Target, a LexA family protein from Mycobacteroides abscessus: MRVQEKAVLNFLTDYVGEHGYAPSYREICEGTGIRSSSSIQPVLDSLQDEGFIRHRARVSRAIALLR

Starting binder, a nanobody: QVQLQESGGGLVMTGGSLRLSCAVSGRTSSVNDFAWFRQAPGKEREFVSGMNWNDGITYSADSVKDRFTISRDKTKNTVYLQMNSLKPEDTAVYYCAARRLRGDLVVLTVPAYKYWGQGTQVTVSS

Predicted complex (target, then binder):
Amino acid sequence: MRVQEKAVLNFLTDYVGEHGYAPSYREICEGTGIRSSSSIQPVLDSLQDEGFIRHRARVSRAIALLR
Amino acid sequence: QVQLQESGGGLVMTGGSLRLSCAVSGRTSSVNDFAWFRQAPGKEREFVSGMNWNDGITYSADSVKDRFTISRDKTKNTVYLQMNSLKPEDTAVYYCAARRLRGDLVVLTVPAYKYWGQGTQVTVSS
Repeated sequence: MRVQEKAVLNFLTDYVGEHGYAPSYREICEGTGIRSSSSIQPVLDSLQDEGFIRHRARVSRAIALLR
Repeated sequence: QVQLQESGGGLVMTGGSLRLSCAVSGRTSSVNDFAWFRQAPGKEREFVSGMNWNDGITYSADSVKDRFTISRDKTKNTVYLQMNSLKPEDTAVYYCAARRLRGDLVVLTVPAYKYWGQGTQVTVSS
């Protein structure tokens, strides 16, 4: 895992553990020292590919209600 | 105070099946996200499968998604892990975990979960 990815993962872990919801990209930048919010999405994509995070994609409301 | 107690572990042959249970007591409505983690000897605890208590939407690690199914029974306040087609590499202590989670981002690291059970041993023999 790259240093920047580890920093973002640690920040996400602490933030979600404390708050129960995700930080904004601006909050990630401020918490990790990353200068540009445009750099955040590629880091999140990498963390998801590695299995550390997931987005709860909404397939459809009808499917969610049946579960 | 939320308490989690796992059961159902044991010894099973390769290719066999096992169902783990996690009895949940003291749950408030805010504790709404449940997961199974596992820890093999000499390895770090890793995510296996998780679900939202309310809507039933589940997530599973790629290595188990075709073989393991997480579920819950709201009347029994119990979370289950059905494990099929077991392999020796599934040998581990399995832990139930819980937290408050809002929004669409799910962080699957150990410190992101607040409540933990004591674990139940699963051993898969050749």

The target site combines helical residues (L9, L12, T13, V16), a strand (I53 to H55) and loops (G20 to P23, G51, F52, R56). The binder meets it mainly through CDR3, with CDR2 alongside. Numbering runs sequentially along each chain, not by an antibody scheme. All structures and binding changes here are computed, and none has been checked by measurement.

## Round 1

Binder L105 rests against target A22, I53 and H55, while T109 touches target L9 and hydrogen-bonds to T13. What does L105F+T109N do?

Result: Predicted affinity decreases sharply, and no reliable pose emerges. Crowding by phenylalanine or loss of threonine's fit could be responsible.

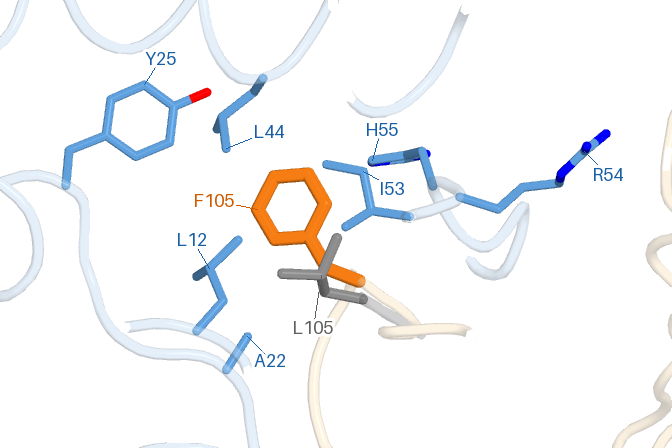
L105F near target A22, I53 and H55, with the old side chain gray, the new one orange and target residues blue. Only one of the repeated predictions is pictured each time, with dashes for its possible hydrogen bonds; a bond that most other predictions lack is treated as absent in the text.

## Round 2

Binder V106 pairs its backbone with target R54 and lies against R54 and R56. How does V106W fare?

Result: The variant is predicted to bind more tightly and becomes the running best. Its partners are unchanged, but the broad indole ring probably covers the arginines better.

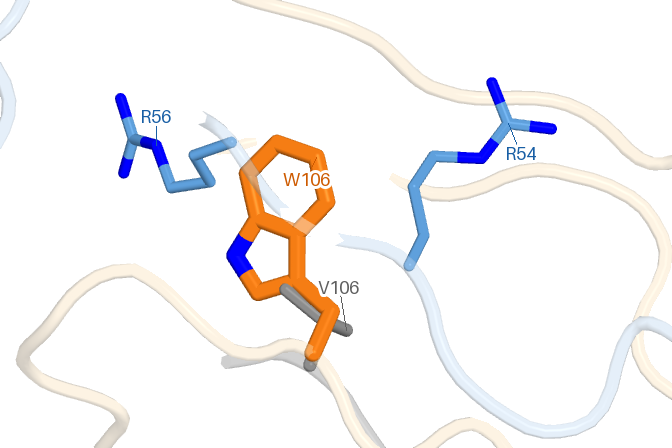
V106W beside target R54 and R56.

## Round 3

Binder R102 bonds backbone to backbone with target G20 and leans on Y21, and W106 lies on target R54 and R56. What follows from R102D+W106V?

Result: Predicted affinity is about level, so the running best stays. The Y21 contact and binder L108's contact with target I53 disappear, while binder G103 gains a backbone bond to G20. Aspartate may offset the loss of tryptophan.

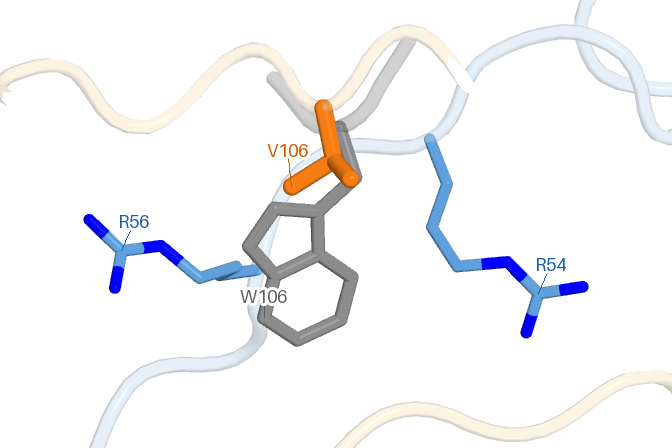
W106V beside target R54 and R56.

## Round 4

Binder D55 forms a salt bridge with target R56, and L105 sits against target A22, I53 and H55. What about D55L+L105S?

Result: Predicted affinity is far lower, with no dependable placement. A charge pair and a hydrophobic side chain go together, and either could matter.

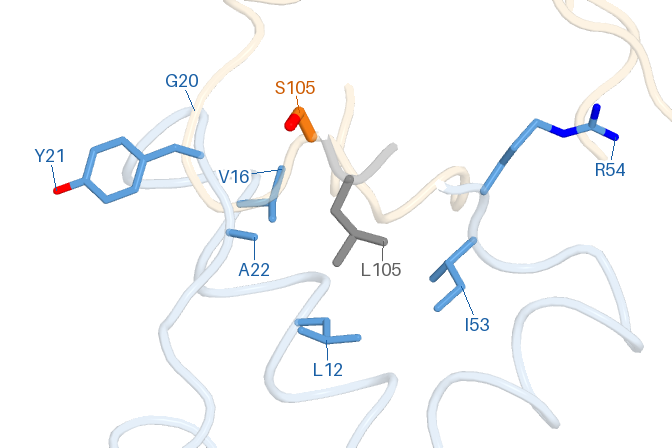
L105S, overlaid on the earlier pose, near target L12, A22 and I53.

## Round 5

Binder V107 touches target L12, V16 and I53. L108 contacts target F52 and I53 and pairs with the F52 backbone. How does V107I+L108A compare?

Result: The pair is computed to be strongly unfavorable, leaving the pose uncertain. Isoleucine may crowd the helix, or alanine may leave F52 uncovered.

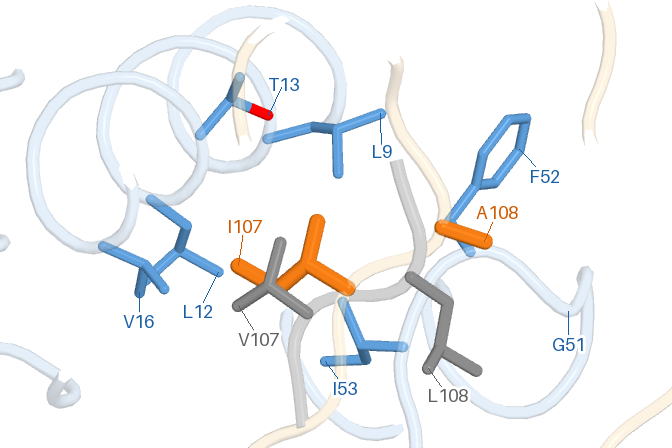
V107I+L108A among target L12, V16, F52 and I53.

## Round 6

Binder R102 touches target Y21 and bonds to the G20 backbone, while D104 bonds to the target R56 backbone. What does R102V+D104Y do?

Result: Predicted affinity increases, and both changes carry forward. The backbone bonds persist and the Y21 contact fades. Binder R100 now bonds to the target H19 backbone, and L105 reaches target L12. The loop may sit better, though neither change can be credited alone.

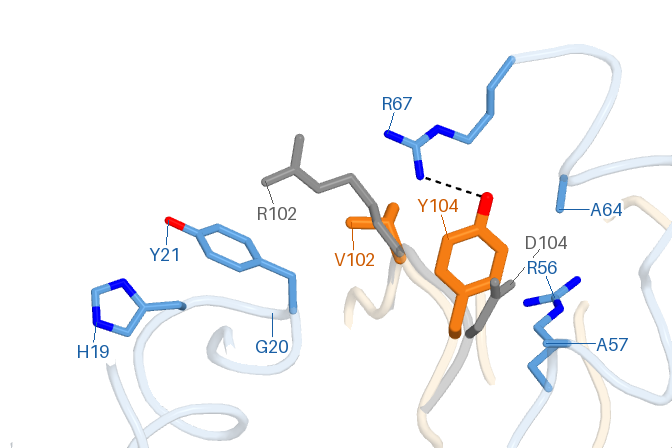
R102V+D104Y near target G20, Y21, R56 and A64.

## Round 7

Binder Y104 and L108 pair with the backbones of target R56 and F52, respectively, and L108 also contacts F52 and I53. What happens with Y104E+L108Y?

Result: The variant is predicted to bind far more weakly and has no settled pose. Losing the ring at 104 or adding bulk at 108 could explain this.

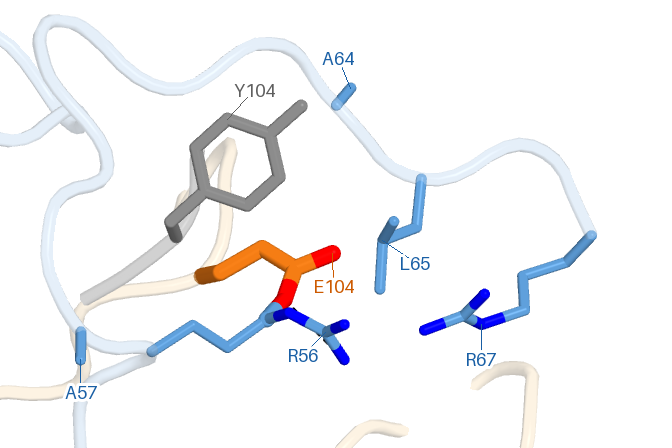
Y104E near target R56, A64 and R67.

## Round 8

Binder L101 only grazes target V16, G20 and Y21. What is the effect of L101G?

Result: Predicted affinity decreases steeply. Glycine still brushes G20 and Y21, and binder Y59 and Y104 gain contacts with target R54 and Y25, respectively. The contacts do not explain the loss; perhaps leucine supports the loop's shape.

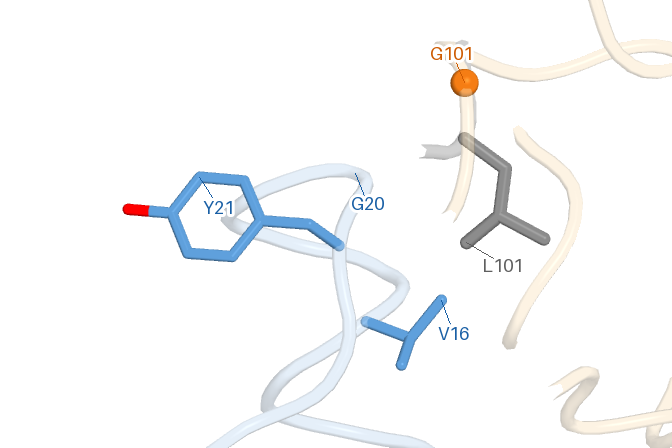
L101G beside target V16, G20 and Y21.

## Round 9

Binder L105 now nestles among target L12, A22, I53 and H55. How does L105A fare?

Result: Predicted affinity is much lower, and no convincing complex forms. This single change suggests that leucine fills a hydrophobic pocket that a methyl group cannot.

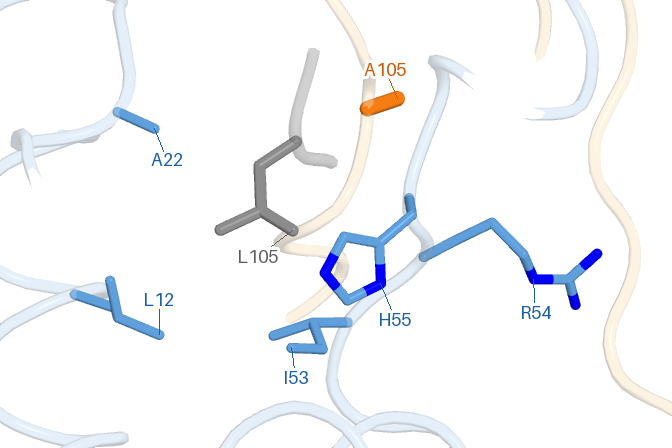
L105A, overlaid on the earlier pose, near target L12, A22, I53 and H55.

## Round 10

Binder G103 makes only glancing contact with target R56. What does G103L do?

Result: The change is computed to be highly unfavorable, with no trustworthy pose. The loop probably needs glycine's small size or backbone freedom here.

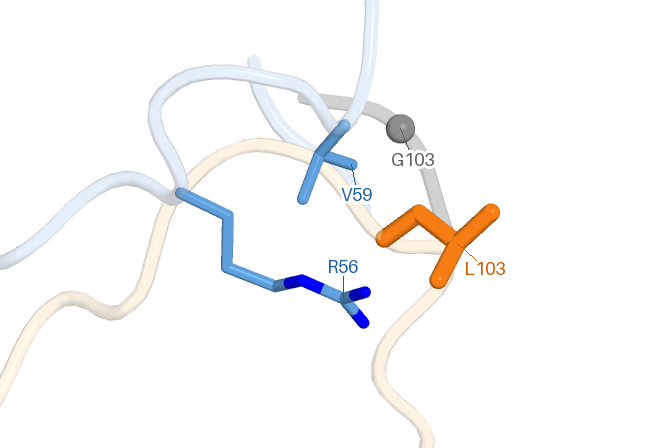
G103L near target R56 and V59.

## Round 11

Binder V102 and Y104 make backbone bonds to target G20 and R56, respectively. How does V102K+Y104G compare?

Result: The variant is predicted to bind more weakly. Both bonds survive, but binder L105 loses target L12. Glycine may loosen the loop, or lysine may suit this arginine-rich site poorly.

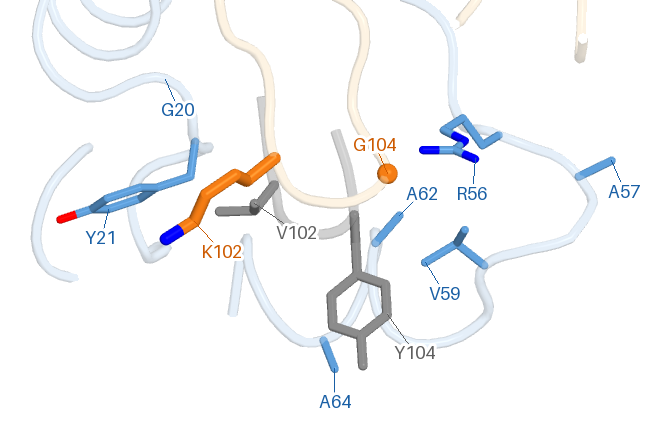
V102K+Y104G near target G20, Y21, R56 and V59.

## Round 12

Binder Y104 bonds to the target R56 backbone, and W106 pairs with target R54 while covering both arginines. What follows from Y104D+W106V?

Result: Predicted affinity decreases greatly. The backbone bonds remain and binder Y59 picks up target R56, but V106 no longer lies against R54. The two aromatic rings likely supply something that backbone pairing cannot.

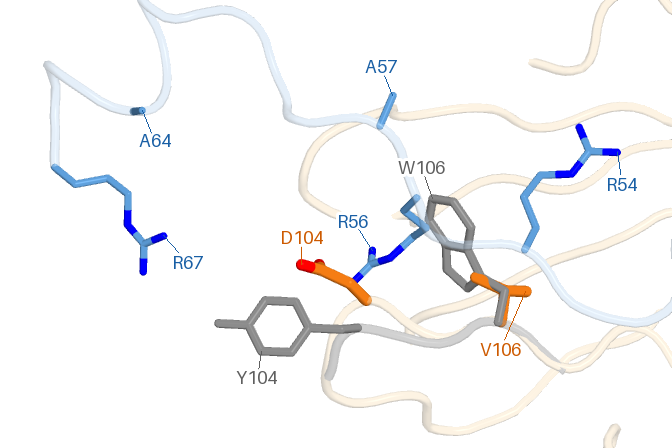
Y104D+W106V near target R54, R56 and A64.

## Round 13

Binder R100 hydrogen-bonds to the target H19 backbone, and V107 touches target L12 and V16. What about R100H+V107Y?

Result: Predicted affinity is far lower, and the binder cannot be placed reliably. Histidine may fall short of H19, or tyrosine may be too large beside the helix.

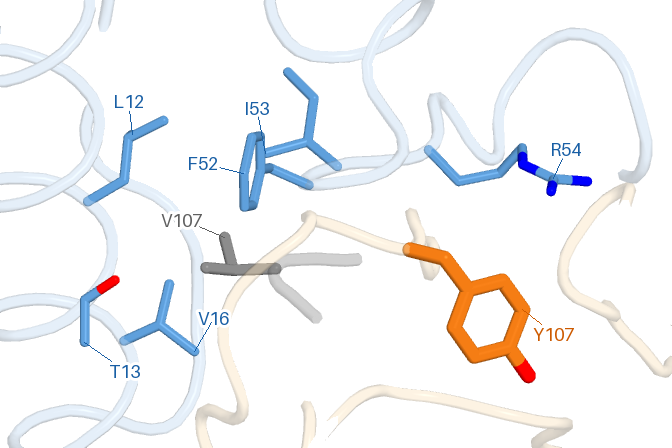
V107Y, overlaid on the earlier pose, near target L12, V16 and I53.

## Round 14

Binder Y104 pairs with the target R56 backbone, while L108 pairs with target F52 and touches F52 and I53. What does Y104P+L108I do?

Result: The variant is predicted to bind much more weakly. P104 adds target R61, I108 trades target I53 for G51, and binder L105 loses target L12. Although the backbone bonds hold, either change may shift the loop off the hydrophobic surface.

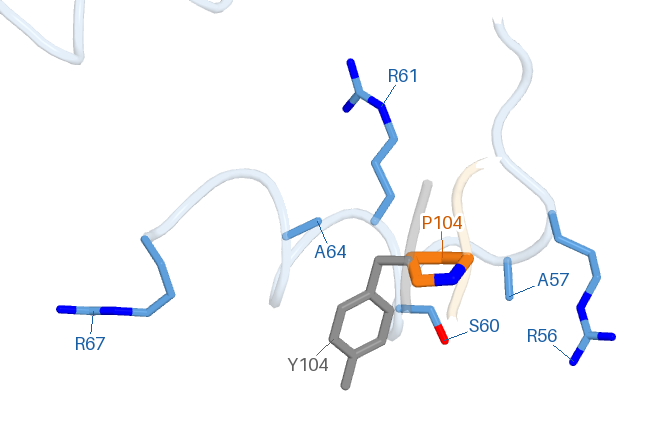
Y104P near target R56, R61 and A64.

## Round 15

Binder V102 bonds to the target G20 backbone, and V107 rests on target L12 and V16. How does V102T+V107E fare?

Result: Predicted affinity decreases markedly, and the pose is unresolved. A charge against hydrophobic residues is the likelier cause, though it is not tested alone.

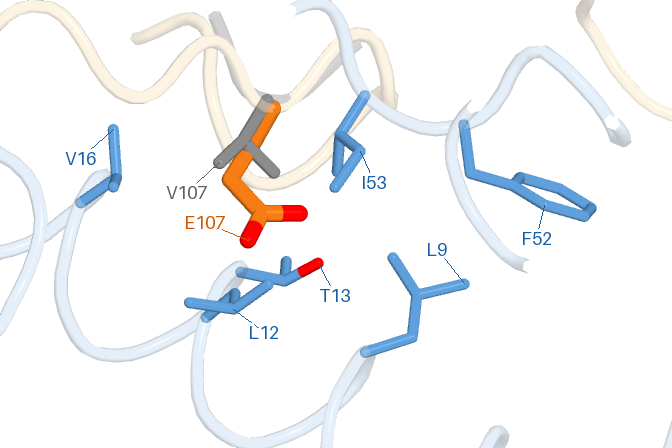
V102T+V107E's change at 107, overlaid on the earlier pose, near target L12, V16 and I53.

## Round 16

In CDR2, binder N52 now has no lasting target contact, and I57 just brushes target R56. What happens with N52S+I57T?

Result: Predicted affinity is higher, making this the running best. S52 and T57 only skim target R56 and R58, respectively. However, binder G103 gains a backbone bond to R56, and Y104 gains target Y25 and V59. The smaller side chains may help indirectly, by letting CDR3 settle.

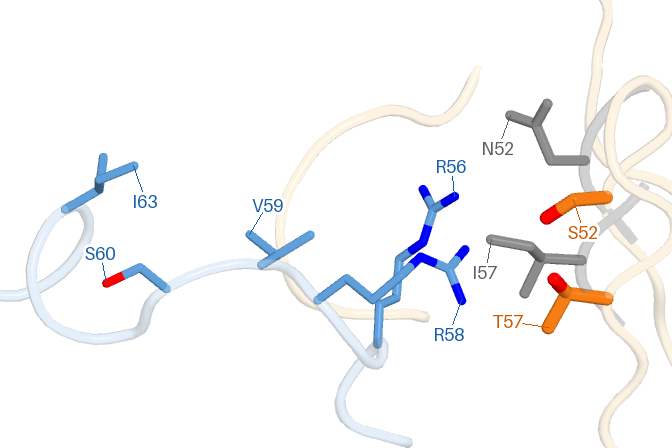
N52S+I57T near target R56, R58 and V59.

## Round 17

Binder Y104 now contacts target A22, Y25, V59 and A64 and hydrogen-bonds to the backbones of P23 and R56. What does Y104T do?

Result: The change is computed to be unfavorable. T104 holds only R56. Binder G103, L105 and W106 lose contacts with target R56, L12 and H55, respectively, though T109 gains packing on target T13. Threonine seems too short for tyrosine's pocket.

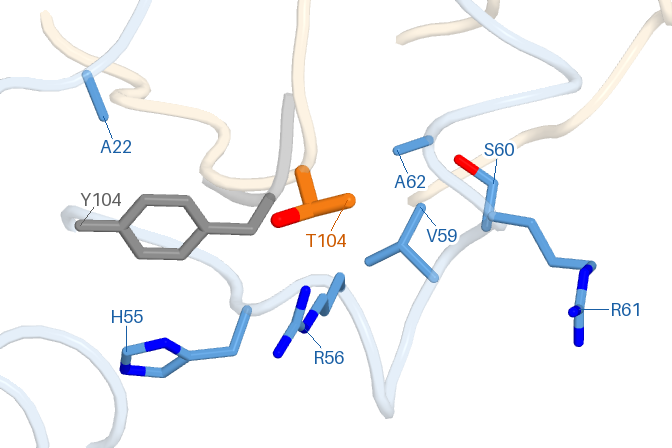
Y104T near target A22, R56 and V59.

## Round 18

With binder Y104 in that same pocket, near target R56, how does Y104D compare?

Result: Predicted affinity is lower. D104 contacts only R56, and binder G103 loses its bond there, although binder D55 gains a salt bridge to it. A negative charge apparently cannot replace the ring's packing and the hydroxyl's reach.

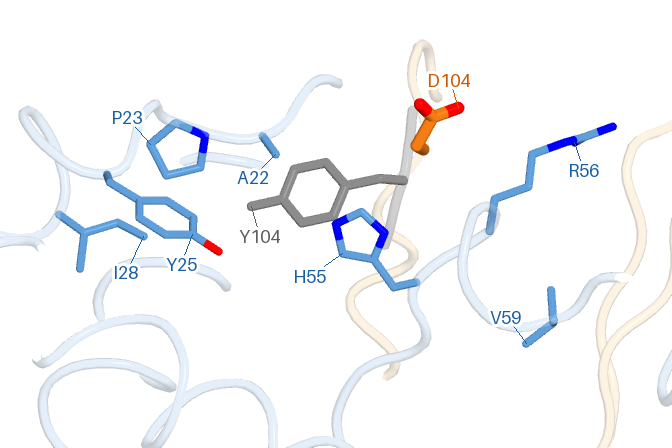
Y104D near target A22, P23, Y25, R56 and V59.

## The overall best

The round 16 design carries N52S+I57T+R102V+D104Y+V106W. It is predicted to bind far more tightly than the start, with a confidently modelled interface.

Final sequence: QVQLQESGGGLVMTGGSLRLSCAVSGRTSSVNDFAWFRQAPGKEREFVSGMSWNDGTTYSADSVKDRFTISRDKTKNTVYLQMNSLKPEDTAVYYCAARRLVGYLWVLTVPAYKYWGQGTQVTVSS

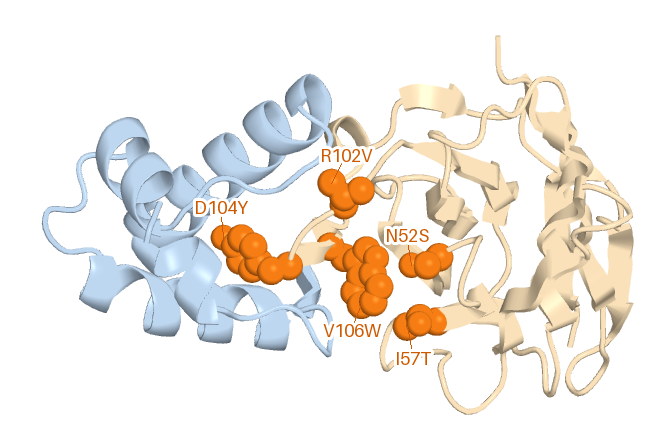
The final complex, with the target pale blue, the binder pale orange and side chains that differ from the start as orange spheres.

The predictions favor a CDR3 whose backbone pairs with target G20, F52, R54 and R56, with well-fitted side chains between those bonds. Binder 104 favors tyrosine, reaching target A22, Y25, V59, A64 and the P23 backbone. Position 105 favors leucine in the pocket formed by target L12, A22, I53 and H55, and 106 favors tryptophan across target R54 to R56.

Binder L101 and G103 are best kept despite their slight contacts. V107 and L108 also look worth keeping against the hydrophobic surface, though they are only ever changed alongside another residue. Position 102 seems more tolerant, and the small polar pair S52 and T57 suits CDR2. At the edges, binder D55 pairs with target R58, R100 bonds to target H19, and T109 to target T13.

The predictions argue against shrinking 101, 104 or 105 and adding bulk at 103. Less certainly, they disfavor a large or charged residue at 107.